The binder covers a surface of a PadR family transcriptional regulator from Bacillota where helices present tyrosine rings and small nonpolar patches. Basic side chains flank this area, some on a helix and others on the neighboring strands.

Target sequence: MGLFEIDTRVLELCVLIAIDKEDTYGYKLTQELSDEFNISESTVYPVLRRLQKSNYLATYNKSINGRSRRYYTLTDDGKKELEKQLESWSKYKNTVDDFILKSKEGRDD

The binder is a helical miniprotein of 89 residues.

Starting sequence: SKKVIEEIVKEVKDKFNQGEEVDIKAIAARYKLTPEGSKELIKEFEKIIKEVKKNSKDEEGEFFITNLFDLAVDLDEVLEELEEEEAKQ

The two are predicted to dock like this:
């Protein structure tokens, strides 16, 4: 984790996954991701903005105890994009893992 | 400038205290924020969020932080729009 900083494209995937699990508000999402990936708020702003601009996320206001918060939810297009990005991640991960495995084959001699 | 950033922050805090909605895009337009000014304002919001996190653990502090975060997201959109306008010229 400290050695590998999260790539923005991977962060985008993580944001889609988190919101697919449960609609949430931006600060809460950022805290959850920071617990996992040691990221700052400034890395999340453009991801949320870009996903909303692409119509992968929508927002709505939810009032709890008289306090209104901006919640994010996945659109239908956002759910399709999540599936596409999960497939792309799987291919990328397998490629990297295979390359690493080939390197280990040469080292066990 | 720093004076403009301080004035905007004061206006935002005053509106939050009065229970008024903050339209940060309208505020940015009124002060004619440049891309550099917008980046400065986002950094100032982040600084304030960190300070409130350290000094307050109550519900009021968390609500303030969540609203300020949402303003930073909106301001990041303003920043991108300003940069796109410059790229067209």
């Amino acid at each position: 984790m400290g050695l590998f900083e999260i790539d923005t494209r991977v962060l985008e995937l993580c944001v889609l996954i988190a919101i697919d699990k449960e609609d949430t508000y931006g600060y809460k999402l950022t805290q959850e991701l920071s617990d996992e990936f040691n990221i700052s708020e400034s890395t999340v702003y453009p991801v949320l903005r870009r996903l909303q601009k692409s119509n992968y996320l929508a927002t709505y206001n939810k009032s709890i105890n008289g306090r209104s918060r901006r919640y994010y939810t996945l659109t239908d297009d956002g759910k399709k994009e999540l599936e596409k990005q999960l497939e792309s991640w799987s291919k990328y991960k397998n490629t990297v893992d295979d390359f690493i495995l080939k390197s280990k084959e040469g080292r066990d001699d | 400038s720093k004076k403009v950033i301080e004035e905007i922050v004061k206006e935002v805090k005053d509106k939050f205290n009065q229970g008024e909605e903050v339209d940060i895009k309208a505020i940015a337009a009124r002060y004619k924020l440049t891309p550099e000014g917008s980046k400065e304002l986002i950094k100032e919001f982040e600084k304030i969020i960190k300070e409130v996190k350290k000094n307050s653990k109550d519900e009021e502090g968390e609500f303030f932080i969540t609203n300020l975060f949402d303003l930073a997201v909106d301001l990041d959109e303003v920043l991108e729009e300003l940069e796109e306008e410059e790229a067209k010229q």

All structures and binding effects described here are computed, and none has been measured.

The binder's fourth helix supplies most of the interface. Its Phe69 lies among the target's Gly26, Tyr27, Thr30, Glu41, Tyr45 and Leu48, while its acidic residues pair with the target's Arg49, Lys53, Arg67 and Arg70. Each round makes one substitution in the template, the best binder so far.

Round 1 makes Val73Trp in the fourth helix, where the valine rests against the target's Tyr45. Computed binding goes down sharply. The variant cannot be placed on the target with confidence, so its contacts are unknown, but the double ring of tryptophan may be too large for the site.

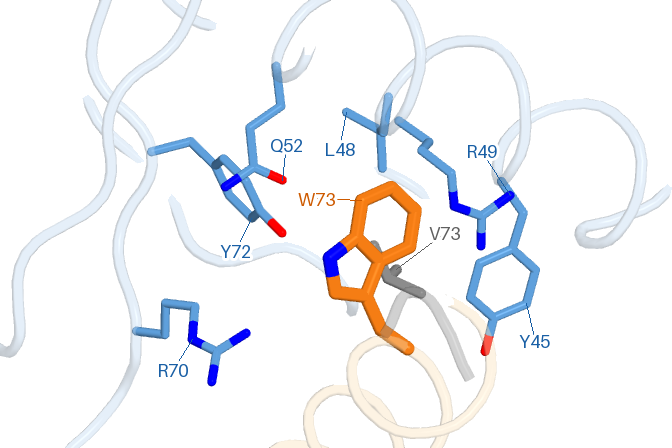
Val73Trp, with the old side chain in gray, the new one in orange and target residues, including Tyr45, Leu48 and Arg49, in blue. Each close-up shows one of several predicted models, with close polar atoms joined by dashes; the text follows the consensus of the predictions, so the two can differ.

In round 2, Glu77Asp shortens a fourth-helix side chain that lies against the target's Arg49. The prediction is essentially unchanged, and the template stays. Aspartate keeps that contact and adds a salt bridge to the target's Lys53, which may be worth little because water competes for surface charges.

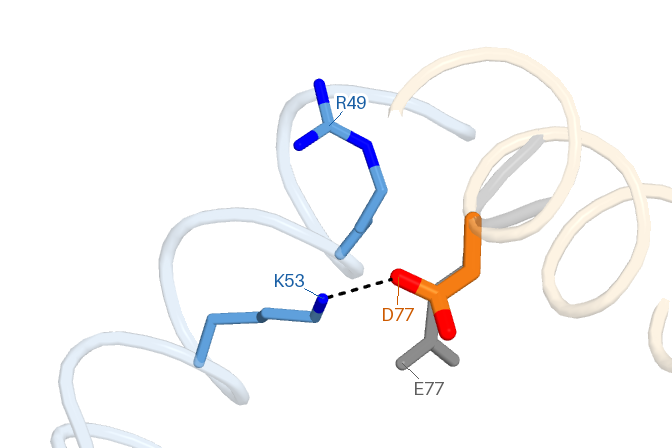
Glu77Asp beside the target's Arg49 and Lys53.

Round 3 introduces Phe69Glu, replacing the ring that sits among the target's Tyr27, Tyr45, Leu48 and their neighbors. This is predicted to destabilize the complex severely, and no reliable binding arrangement emerges. The likely cost is twofold: aromatic packing is lost, and a negative charge would be buried near the target's Glu41.

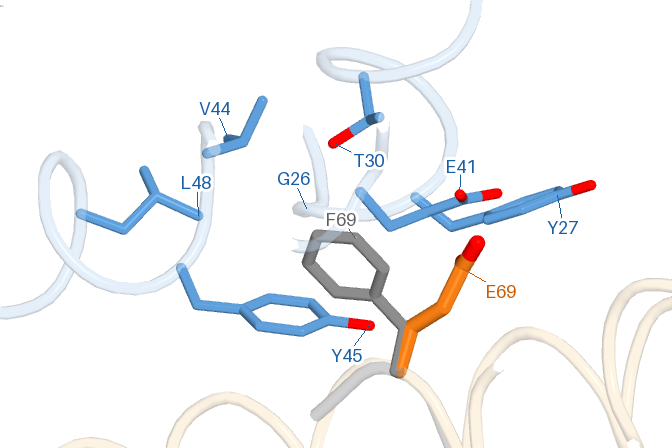
Phe69Glu laid onto the template's pose, among target residues including Tyr27, Glu41, Tyr45 and Leu48.

Round 4 tests Asp74Trp, at a fourth-helix position that forms a salt bridge with the target's Arg70. The variant comes out behind in the prediction. Tryptophan finds no lasting partner, and among other shifts the binder's Asp70 also loses contact with that arginine. The missing charge pair is the probable cause.

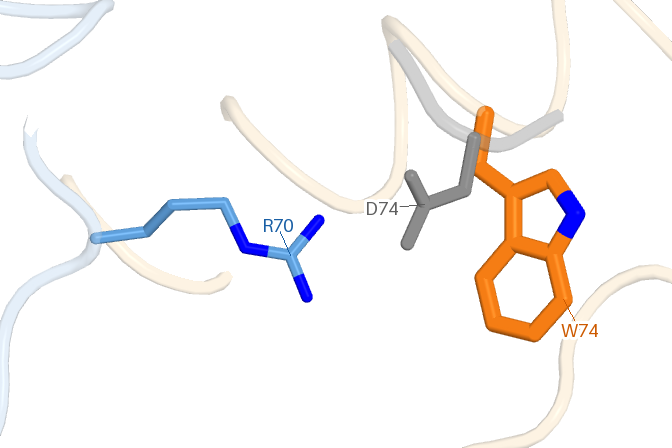
Asp74Trp with the target's Arg70.

In round 5, Glu77Lys reverses the charge of the residue lying against the target's Arg49. Computed binding holds about level, and the substitution is not kept. Lysine only grazes the arginine, which suggests that the original contact contributes little and that a flexible side chain can avoid the repulsion.

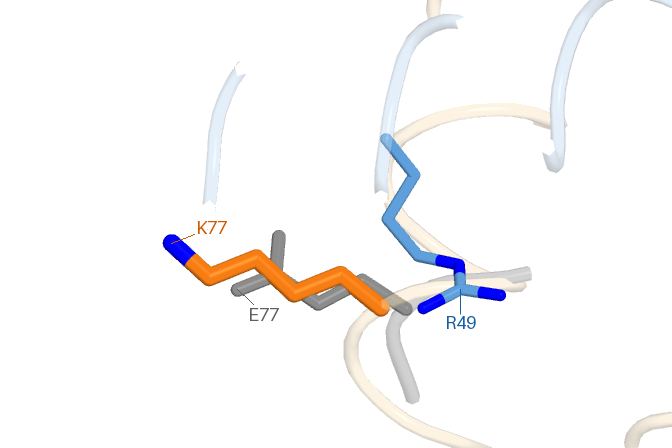
Glu77Lys near the target's Arg49.

Round 6 makes Asp70Gln in the fourth helix, where the aspartate leans on the target's Arg70. The modelled interaction gets weaker. Glutamine retains the contact and adds a hydrogen bond to the target's Tyr72, while contacts elsewhere rearrange. A neutral hydrogen bond apparently does not replace a negative charge beside this arginine.

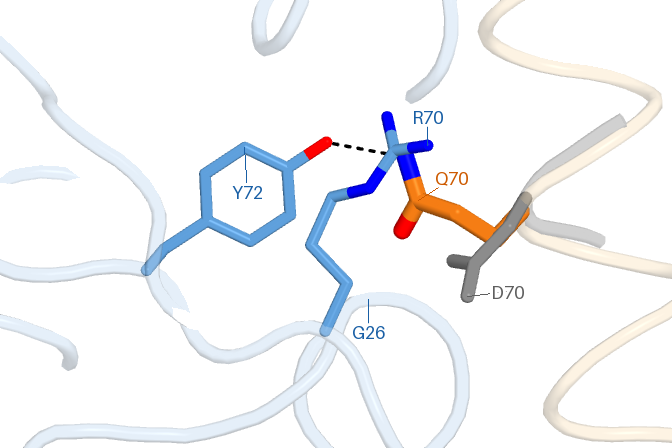
Asp70Gln with the target's Gly26, Arg70 and Tyr72.

In round 7, Glu60Gln neutralizes the fourth-helix residue that forms a salt bridge with the target's Arg67. The variant comes out about even in the prediction, so the template is unchanged. Glutamine hydrogen bonds to the same arginine, and a polar contact seems sufficient at this end of the helix.

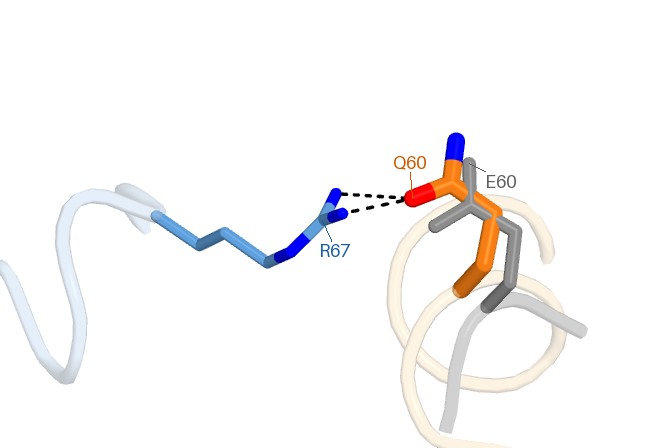
Glu60Gln beside the target's Arg67.

Round 8 tries Asp74Gln, putting an amide in place of the acid paired with the target's Arg70. Computed binding goes down. Glutamine makes no persistent contact with the target. Since both a modest polar residue and a bulky aromatic one fall behind here, loss of the salt bridge is a likelier explanation than size.

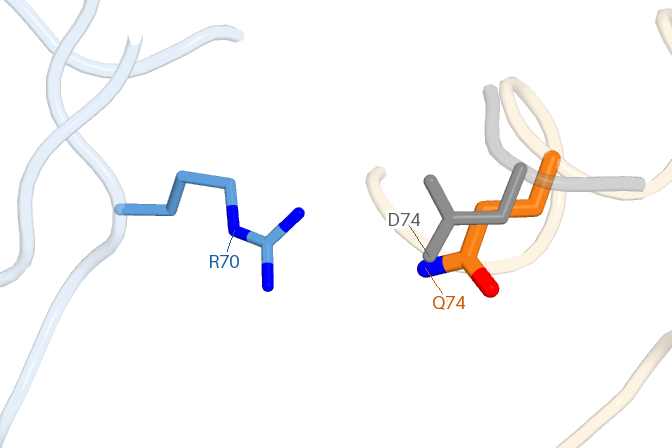
Asp74Gln with the target's Arg70.

Round 9 moves to the third helix with Ile49Leu, where isoleucine only brushes the target's Tyr27, Glu41 and Tyr45. The modelled interaction is about as strong as before, and isoleucine stays. Leucine makes only glancing contact with the target's Tyr45, so neither isomer appears to contribute much to the interface.

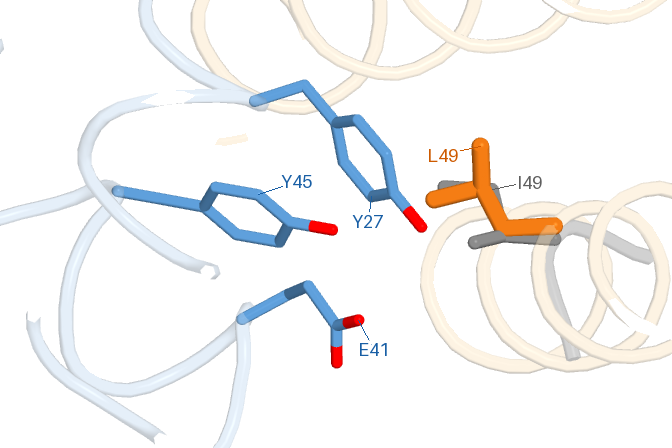
Ile49Leu near the target's Tyr27, Glu41 and Tyr45.

In round 10, Glu20Gly removes a binder loop side chain that has no regular contact with the target. Predicted binding hardly moves, and the template is retained. Glycine does not engage the target either, which probably explains the indifference.

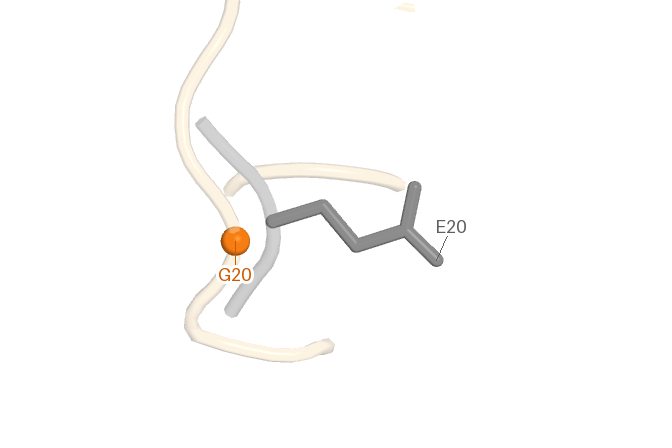
Glu20Gly, with no target residue close enough to be drawn.

Round 11 makes Glu80Asp in the fourth helix, where glutamate forms salt bridges with the target's Arg49 and Lys53. The prediction shows no real difference, and glutamate stays. The shorter aspartate holds the arginine but loses the lysine, suggesting again that pairing with this lysine matters little.

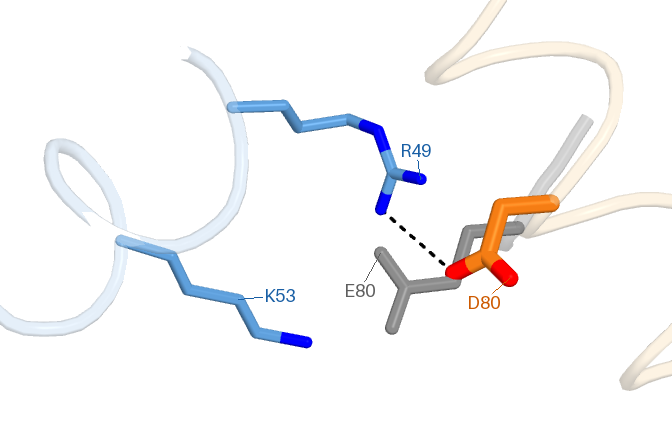
Glu80Asp with the target's Arg49 and Lys53.

Round 12 tests Val73Phe, again replacing the valine that touches the target's Tyr45. Computed binding remains much the same, so the substitution is set aside. Phenylalanine reaches the target's Tyr45, Leu48 and Arg49, but the binder's Ile42 and Glu46 lose their packing against that tyrosine. Gains and losses may cancel. The site seems to accommodate a single ring, though not the larger tryptophan.

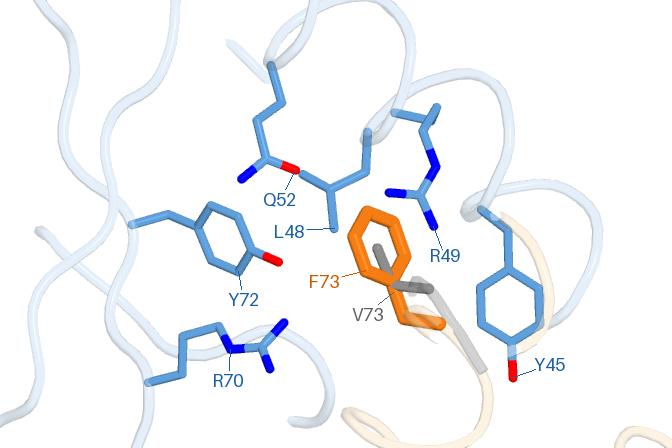
Val73Phe among target residues including Tyr45, Leu48 and Arg49.

In round 13, Phe63Leu alters a fourth-helix residue whose ring lies on the target's Arg67. The variant comes out ahead in the prediction and becomes the template. Leucine settles against the target's Ile64 and Asn65. The binder's Phe16 now packs against the target's Arg67 and makes a backbone hydrogen bond to it, and the binder's Glu21 hydrogen bonds to the target's Ser68. The smaller side chain plausibly lets this stretch of the target approach the binder's first helix and adjoining loop.

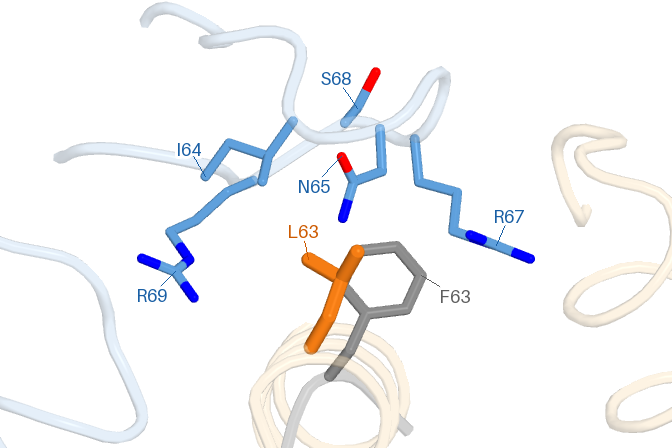
Phe63Leu with target residues including Ile64, Asn65, Arg67 and Ser68.

Round 14 adds Glu77Met to the Leu63 template, replacing the glutamate that rests on the target's Arg49. The substitution is predicted to destabilize the complex and is dropped. Methionine still touches the arginine, but the binder's Asp70 loses a hydrogen bond to the backbone of the target's Arg70. Aspartate and lysine are both tolerated on the earlier template, so the position may prefer a polar residue, although the local contacts do not explain the result.

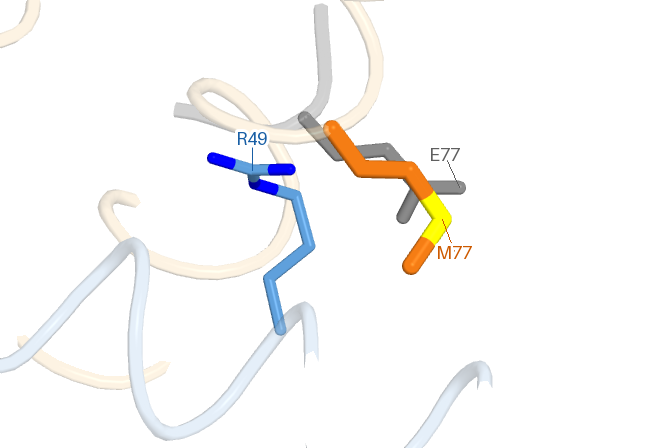
Glu77Met beside the target's Arg49.

Round 15 makes Ala72Met in the fourth helix, where alanine touches the target's Tyr45. The modelled interaction gets stronger, and Met72 joins Leu63 in the template. Methionine lies against the same tyrosine. The binder's Lys53 now meets the target's Tyr27 and forms a salt bridge with its Glu41, and the binder's Val73 reaches the target's Arg49, although some other contacts with the target's tyrosines are lost. The long, flexible side chain probably fills space beside the ring and adjusts how the helices sit.

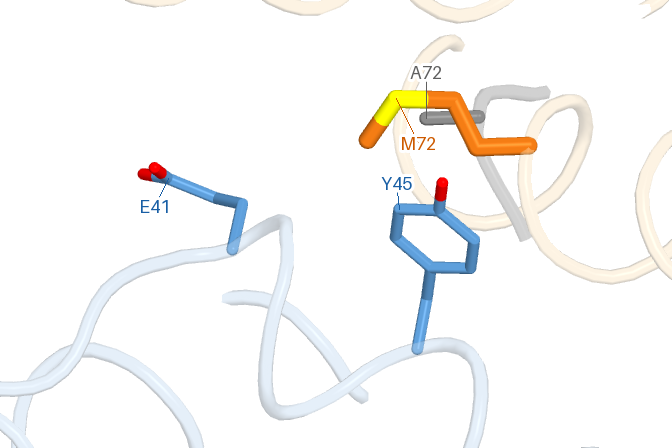
Ala72Met with the target's Glu41 and Tyr45.

In round 16, Gly19Lys places a side chain on a binder loop residue that just skims the target's Gly66 and Arg67. Computed binding is little affected, and glycine stays. Lysine lies against the arginine, but the closeness of their positive charges may offset the added packing.

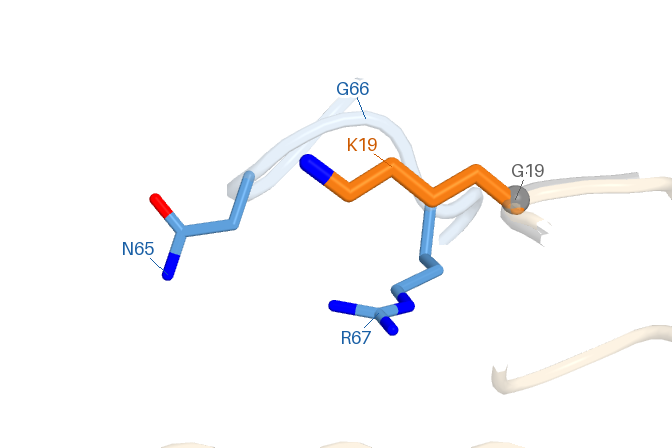
Gly19Lys near the target's Asn65, Gly66 and Arg67.

The best design overall carries Phe63Leu and Ala72Met, and it comes out far ahead of the starting binder in the prediction, with a confidently modelled interface.

Final sequence: SKKVIEEIVKEVKDKFNQGEEVDIKAIAARYKLTPEGSKELIKEFEKIIKEVKKNSKDEEGELFITNLFDLMVDLDEVLEELEEEEAKQ

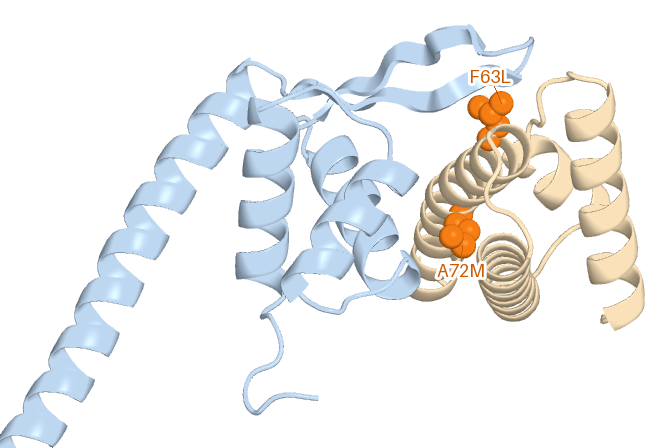
The whole final complex, with the target in pale blue, the binder in pale orange and the side chains from Phe63Leu and Ala72Met as orange spheres.

Against this target, the predictions favor a nonpolar center on the binder's fourth helix. Phe69 supplies an aromatic ring beside the target's Tyr45 and Leu48, methionine serves better than alanine at position 72, and valine suffices at 73, where phenylalanine is also tolerated. At binder position 63, leucine is preferred to phenylalanine, apparently because it lets more of the binder reach the target's Arg67 and Ser68.

Around that center, the predictions favor aspartates at binder positions 70 and 74, facing the target's Arg70. Acids at 76 and 80 pair with the target's Arg49, though the need for their charge is untested. Binder position 60 accepts an acid or an amide, and 77 accepts either charge. The changes to avoid are an acid at 69, tryptophan at 73, loss of the negative charge at 70 or 74, and methionine at 77.